Client: A phenylalanine sits among hydrophobic neighbours on a helix of my target, a bacterial TIR domain-containing protein. My binder, a 91-residue minibinder, covers it.

Target sequence: MPDVFISYATTDGGIADFVHKHLSTDGLNVFMAGISLSPGVPWSQEIRSKLDISPWVIFLASEAACCSPYVQQELGMALHGNKHVIPIVWDMEPSRLPGWIKELQAVDLRRATLDQIREKFTEIANVIKQDKTNGWLIAGALLGALIYLASRK

Starting binder: MTRFERRRSRIARRALREAVRLVREKNAADPDDPPRATVFLVGGPAEIDADEVSDDPGINERLVERHVRDFERALARDDRDFERDFRRAFG

Backbone model:
């Protein structure tokens, strides 16, 4: 069962692989699937099922993906209900993003150092981990580490 | 280790020590409901179960240091891979 689903335009596959690997390293169960920039083969039922059960969605908001009406249509159809969506931006100003993405609080990589980007990925992973556990949060949520204390009942 | 890595190791050690303390205290307060703490770290979660925690501080410190060593190995691998992979993906 995925903790987070990465959606991306197929032309952004290299960046998707990077995000997938480094979020997986933080112990998340990560699934990813690409969308063509133009109409083509739709997502399989397996991919849609993975998305449906994933509470978190990362969208790689490249200029190409954001300018494709097909990508926007597929995501709009797929992203409804109680999902948390995190756009990641690297090749355009966030203020120029399409309307539905502009309303979301995007992770902006354009002006971040390598160390800051590592910290942002850790932060994303921690937010998802905190949401997925339903035990007690232990005081001392420290940078790069979160503690959950759970009863077995 | 780099300054960044040393800082993250200090944070992980403090979190693991706190997790051990809280498991011990919660288990003592309600032994019929033994707790588990999960500390989310690079390389995967570290699980601290009530049956691993002792009244002997030496045993608890060895438990903490085992998890810290695992974390430090994972952190070193991740830092090396992250920079290379970033340059490949964005360079």
């Amino acid at each position: 069962m995925p903790d987070v689903f990465i959606s991306y335009a197929t032309t952004d596959g290299g960046i998707a692989d990077f995000v997938h690997k480094h979020l997986s390293t933080d112990g998340l169960n990560v699934f990813m699937a690409g969308i063509s920039l133009s109409p083509g083969v739709p997502w399989s039922q397996e991919i849609r099922s993975k998305l449906d059960i994933s509470p978190w969605v990362i969208f790689l908001a490249s200029e190409a993906a954001c300018c494709s009406p097909y990508v926007q249509q597929e995501l709009g159809m797929a992203l409804h209900g109680n999902k948390h969506v995190i756009p990641i931006v690297w090749d355009m100003e966030p203020s120029r993003l399409p309307g539905w993405i502009k309303e979301l609080q995007a992770v902006d990589l354009r002006r971040a150092t390598l160390d800051q980007i590592r910290e942002k990925f850790t932060e994303i992973a921690n937010v998802i981990k905190q949401d997925k556990t339903n035990g007690w949060l232990i005081a001392g949520a420290l940078l790069g580490a979160l503690i959950y204390l759970a009863s077995r009942k | 280790m780099t300054r960044f890595e040393r800082r993250r190791s200090r944070i992980a050690r403090r979190a693991l020590r706190e997790a051990v303390r809280l498991v011990r205290e919660k288990n003592a307060a309600d032994p019929d409901d033994p707790p588990r703490a999960t500390v989310f770290l690079v390389g995967g979660p570290a699980e601290i179960d009530a049956d691993e925690v002792s009244d002997d501080p030496g045993i608890n410190e060895r438990l903490v240091e085992r998890h810290v060593r695992d974390f430090e190995r994972a952190l070193a691998r991740d830092d090396r891979d992250f920079e290379r992979d970033f340059r490949r993906a964005f360079g």

Consultant: That is the target's Phe18, which the binder's second helix lies against. The binder's first strand pairs with the target strand running from Leu146 to Ser151. All structures and binding effects here are computed, not measured.

Client: Each step alters the parent sequence, meaning the best binder so far. The first is F4Y+F40N. Phe4 rests against the target's Arg118, while Phe40 contacts its Lys129, Thr133, Leu146 and Tyr148.

Consultant: The modelled interaction is about unchanged, so the parent stays. Tyr4 adds contact with the target's Glu119. Asn40 loses most of the ring's contacts but keeps Lys129 and the backbone hydrogen bond to Leu146. Preserved strand pairing may explain the tolerance, or the changes may offset each other.

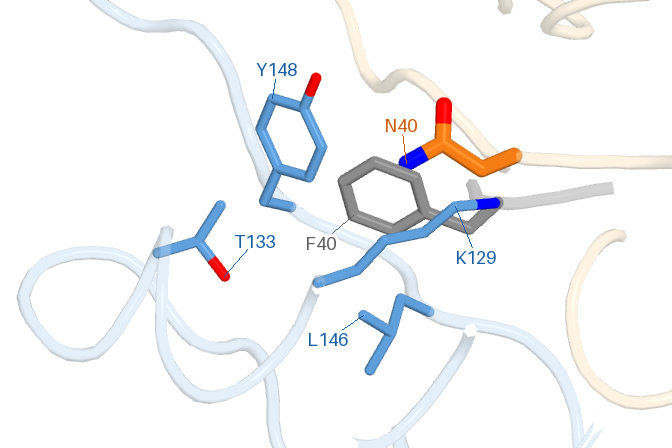
F40N near the target's Lys129, Thr133, Leu146 and Tyr148, with the old side chain gray, the new one orange and target residues blue. Dashes in these pictures mark polar contacts in a single prediction; only those that persist from model to model count as bonds in the text.

Client: What about A37M+F90R? Ala37 only grazes the target strand, and Phe90 nestles against the target's Ile15, Phe18, Trp90 and Leu109.

Consultant: The pair comes out behind in the prediction and is dropped. The variant has no reliable placement, so its contacts are unknown. A charge in that hydrophobic patch is plausibly costly, though the bulkier methionine could contribute.

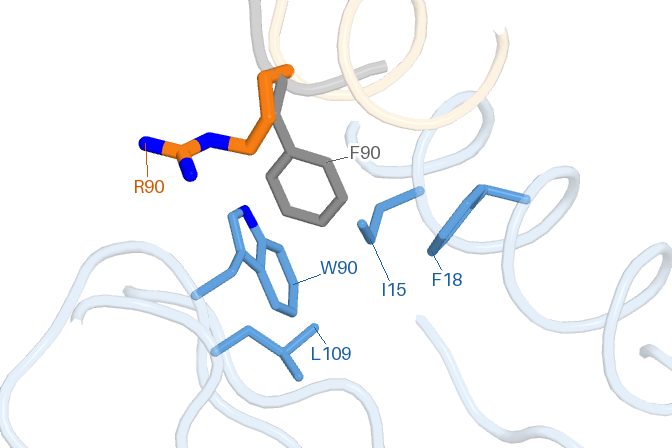
F90R beside the target's Ile15, Phe18, Trp90 and Leu109.

Client: D79R reverses a charge. Asp79 forms a salt bridge with the target's Arg118.

Consultant: The modelled interaction gets stronger, and D79R enters the parent sequence. Arg79 lies against Arg118 despite their like charges. Meanwhile the binder's Glu5 takes over the salt bridge, Leu75 accepts a backbone hydrogen bond from Arg118, and Thr2 meets the target's Asp115. Some contacts elsewhere disappear, but I infer that this rearrangement outweighs the losses.

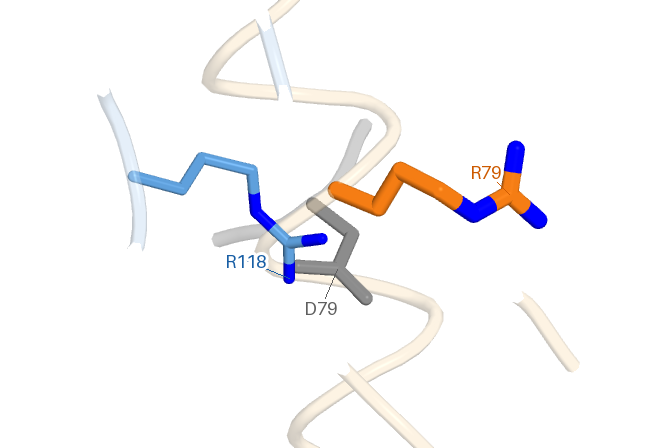
D79R next to the target's Arg118.

Client: And D33E+R79T? Asp33 now just brushes the target's Arg152, and Arg79 leans on Arg118.

Consultant: It comes out level in the prediction, and neither change is kept. Glu33 hydrogen-bonds to the target's Ser151 and Thr79 to Arg118, while the contacts just gained by Thr2, Glu5 and Leu75 vanish. Arginine may not be essential at 79, although Glu33 could mask a cost.

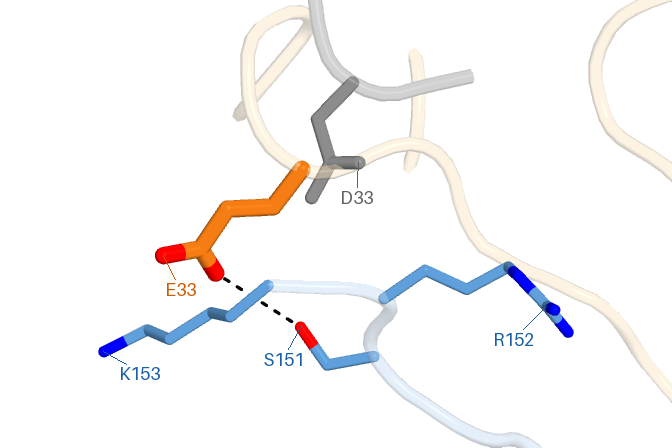
D33E with the target's Ser151, Arg152 and Lys153.

Client: Take R79Y+F82Q. Arg79 adjoins Arg118, and Phe82 sits among the target's Phe18, His22, Ile117, Arg118 and Phe121.

Consultant: The modelled interaction gets much weaker, with no trustworthy binding position, so the parent stands. Glutamine probably cannot replace an aromatic ring in that largely nonpolar pocket, but Tyr79 may share responsibility.

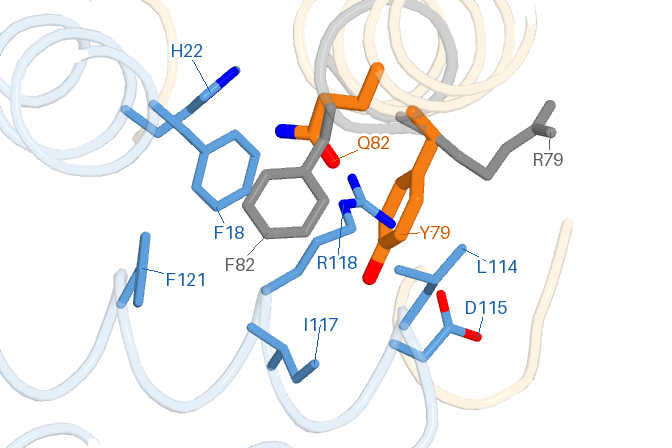
F82Q and R79Y laid onto the earlier design's pose, near the target's Phe18, His22, Leu114, Asp115, Ile117, Arg118 and Phe121.

Client: How does E5K+F82K fare? Glu5 pairs with the target's Arg118, and Phe82 occupies that same pocket.

Consultant: It falls far behind in the prediction and is discarded. The complex is too uncertain to read contacts from. Lys82 would bring charge into a hydrophobic pocket, and Lys5 would turn attraction to Arg118 into repulsion. Either could matter.

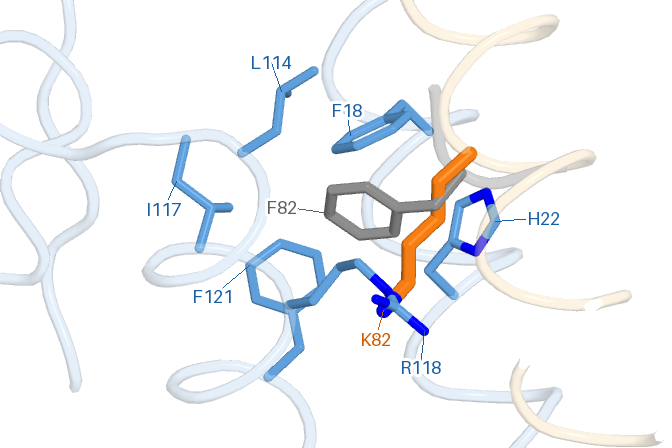
F82K laid onto the earlier design's pose, among the target's Phe18, His22, Leu114, Ile117, Arg118 and Phe121.

Client: Next comes V42F+L75A. Val42 hardly reaches the target's Asp26, and Leu75 has its backbone bond to Arg118.

Consultant: The modelled interaction weakens, leaving the parent in place. No dependable arrangement emerges, so contacts cannot explain it. Phenylalanine might crowd the loop, or alanine might loosen the binder's own core.

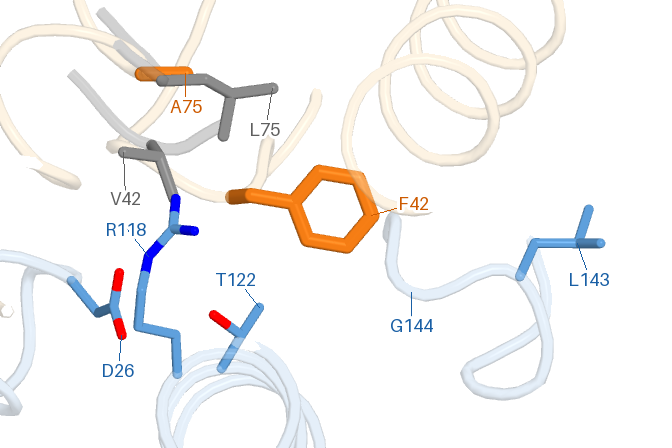
V42F and L75A with the target's Asp26, Arg118, Thr122, Leu143 and Gly144.

Client: Consider F4Y+R36Y. Phe4 now touches the target's Asp115, Arg118 and Glu119. Arg36 makes a backbone hydrogen bond with its Ala150.

Consultant: This comes out far ahead in the prediction, and both changes carry forward. Tyr36 keeps the backbone bond and spreads over the target's Ala150, Ser151 and Arg152, while Tyr4 retains only Asp115. The binder's Arg8 gains a salt bridge with Glu119, and Val42 reaches Arg118. An uncharged ring probably suits the neighbourhood of Arg152 better than another arginine, though neither change is isolated.

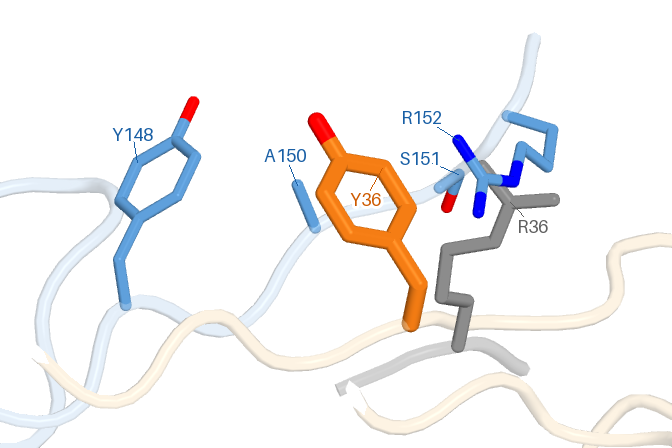
R36Y alongside the target's Tyr148, Ala150, Ser151 and Arg152.

Client: What does E83Y do? Glu83 lies against the target's Leu114.

Consultant: It makes the modelled interaction weaker and is left out. Tyr83 touches both Leu114 and Arg118, but the Arg8 salt bridge and the contact between Val42 and Arg118 are lost. The ring may disturb the arrangement around that arginine.

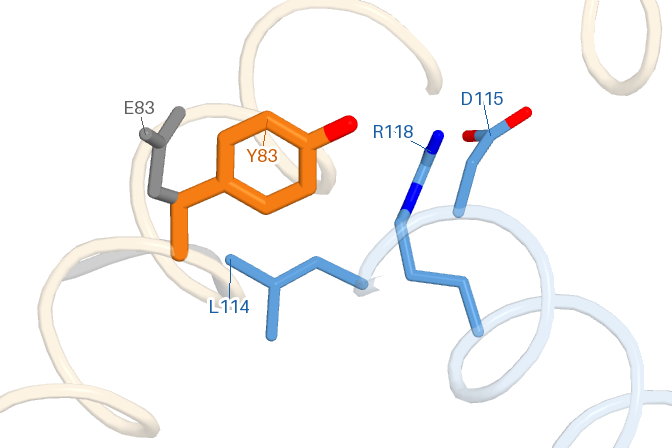
E83Y near the target's Leu114, Asp115 and Arg118.

Client: Then T38I+F40M, in the binder's strand. Their backbones bond to the target's Tyr148 and Leu146 respectively, and the Phe40 ring contacts both of those and Lys129.

Consultant: The variant ends up behind in the prediction, so the parent continues. Both backbone bonds survive, but Met40 touches only Leu146, and Arg8 loses its links to the target's Glu119 and Gly144. Since the earlier variant with Asn40 held level, losing the ring is not a sufficient explanation. Ile38 or the wider shifts may matter.

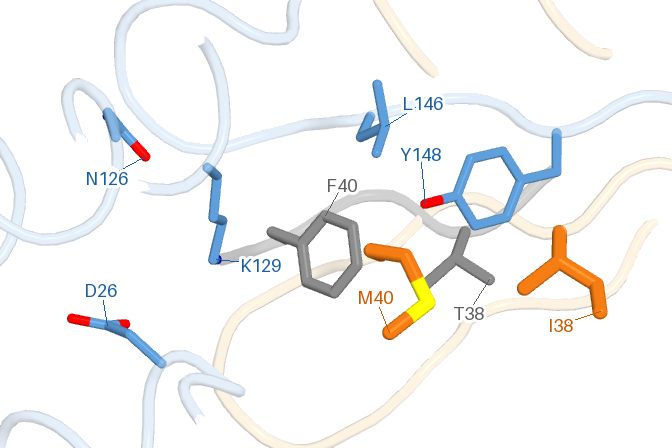
F40M and T38I with the target's Asp26, Asn126, Lys129, Leu146 and Tyr148.

Client: How about Y36R+D78Q? Tyr36 covers the target's Ala150 to Arg152, and Asp78 now makes a salt bridge with its Arg118.

Consultant: Here the modelled interaction is much weaker, and neither is adopted. Arg36 keeps the backbone bond but puts positive charge beside Arg152, which loses its salt bridge with the binder's Glu47. Gln78 offers Arg118 just a hydrogen bond. Poorer charge matching at both sites is a likely cause.

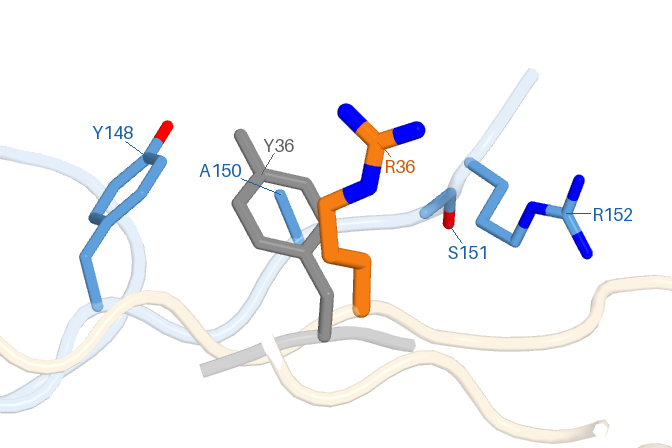
Y36R beside the target's Tyr148, Ala150, Ser151 and Arg152.

Client: And Y36L+F86L? Tyr36 has those same partners, and Phe86 touches the target's Phe18, Leu114 and Ile117.

Consultant: The prediction puts it behind, so both rings stay. Leu36 keeps the backbone bond and Arg152 but loses side-chain contact with Ala150 and Ser151. Leu86 no longer reaches Leu114. Leucine seems to cover too little surface at one or both positions.

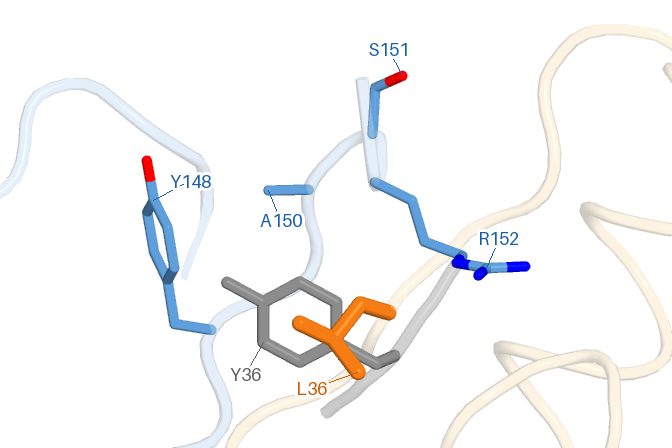
Y36L against the target's Tyr148, Ala150, Ser151 and Arg152.

Client: Now G43H+F82Q. Gly43 skims the target's Thr25, Asp26 and Arg118. Phe82 is in its pocket, now touching Leu114 too.

Consultant: The modelled interaction becomes far weaker, without a credible docked position, and the pair is set aside. His43 could strain the loop. Still, each variant replacing Phe82 has fared very poorly with a different accompanying change, which suggests the ring is an anchor.

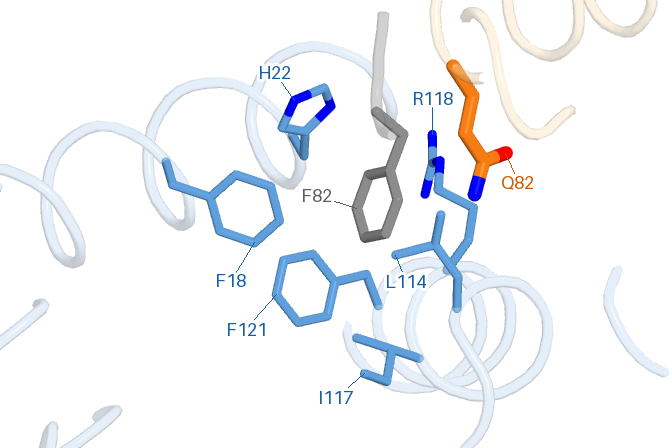
F82Q laid onto the earlier design's pose, among the target's Phe18, His22, Leu114, Ile117, Arg118 and Phe121.

Client: What of Y36R+D78T? Again Tyr36 lies along the target strand's end, and Asp78 pairs with Arg118.

Consultant: It comes out well behind in the prediction, and the parent holds. Arg36 keeps only its backbone bond, Thr78 scarcely meets the target's Thr25, and Glu47 again loses Arg152. That fits a preference for tyrosine at 36, but both reversions also remove Asp78, so the effects cannot be separated.

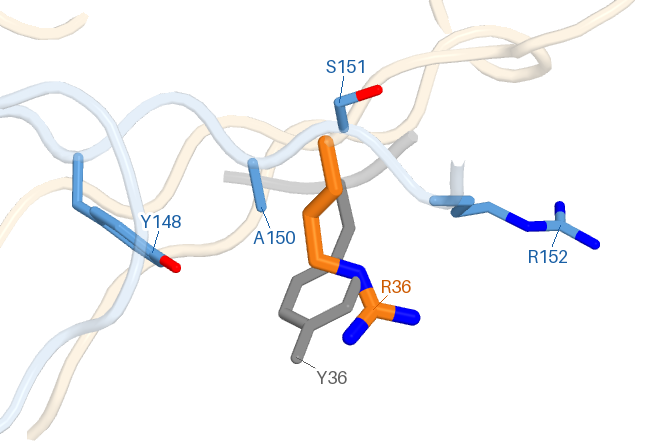
Y36R with the target's Tyr148, Ala150, Ser151 and Arg152.

Client: Take R8Q+E83K. Arg8 has a salt bridge with the target's Glu119 and a hydrogen bond to its Gly144 backbone. Glu83 touches Leu114.

Consultant: The modelled interaction strengthens, and both changes join the parent sequence. Gln8 hydrogen-bonds to Glu119, and Lys83 still rests against Leu114. These contacts do not explain the gain. Lysine may suit the target's nearby Asp115 better than glutamate does, but no salt bridge between them appears, and Gln8 could be responsible instead.

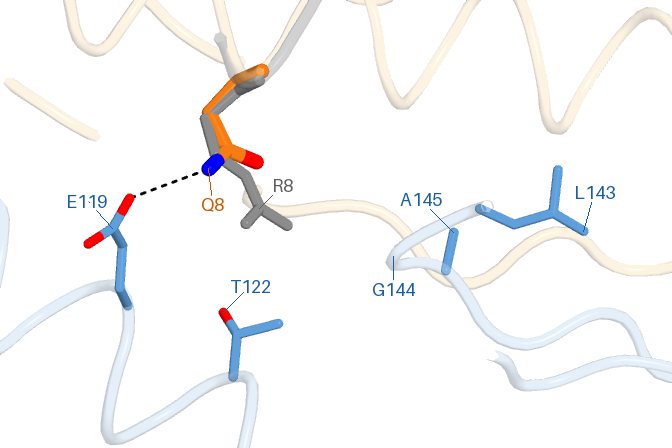
R8Q near the target's Glu119, Thr122, Leu143, Gly144 and Ala145.

Client: And D81E+D85S? Asp81 makes only glancing contact with the target's His22. Asp85 touches its Phe18, hydrogen-bonds to His22 and forms a salt bridge with Lys21.

Consultant: That lands far behind in the prediction and is not kept. The binder cannot be placed with any certainty. Serine lacks the charge and reach of Asp85, which is the likelier cause, though Glu81 is not tested alone.

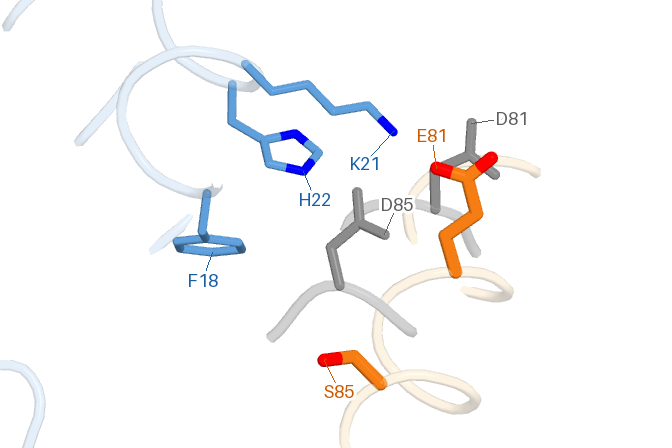
D85S and D81E laid onto the earlier design's pose, by the target's Phe18, Lys21 and His22.

Client: Which design is best overall?

Consultant: The one carrying F4Y+R8Q+R36Y+D79R+E83K. Its modelled interaction is much stronger than the starting binder's, with a confidently predicted interface in which Arg79 now forms a salt bridge with the target's Asp115.

Final binder: MTRYERRQSRIARRALREAVRLVREKNAADPDDPPYATVFLVGGPAEIDADEVSDDPGINERLVERHVRDFERALARDRRDFKRDFRRAFG

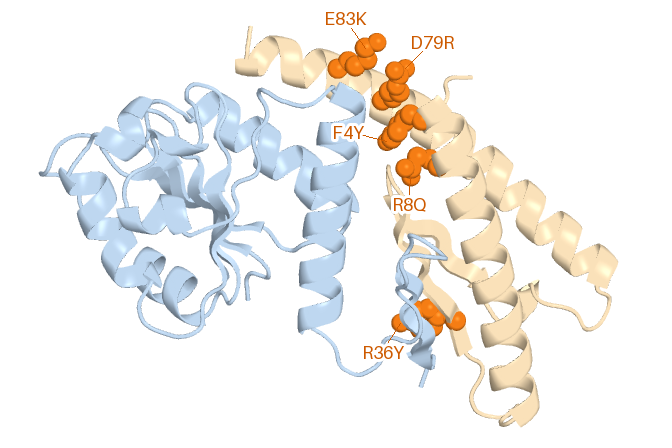
The whole final complex, with the target pale blue, the binder pale orange and side chains that differ from the start as orange spheres.

Client: So what does this target want from a binder?

Consultant: The predictions favor aromatic rings at binder positions 82, 86 and 90, covering the hydrophobic surface around the target's Phe18, with Asp85 meeting its Lys21 and His22. They favor strand pairing through binder positions 36, 38 and 40, with tyrosine at 36 and acidic partners such as Glu47 and Asp49 for the target's Arg152. Near the target's Asp115, Arg118 and Glu119, the preferred combination is Asp78, Arg79, Lys83 and Gln8.

They disfavor polar or charged replacements at 82 and 90, arginine at 36, tyrosine at 83, and losing the acids at 78 and 85. Most of this rests on paired changes, so preferences at individual positions remain inferences.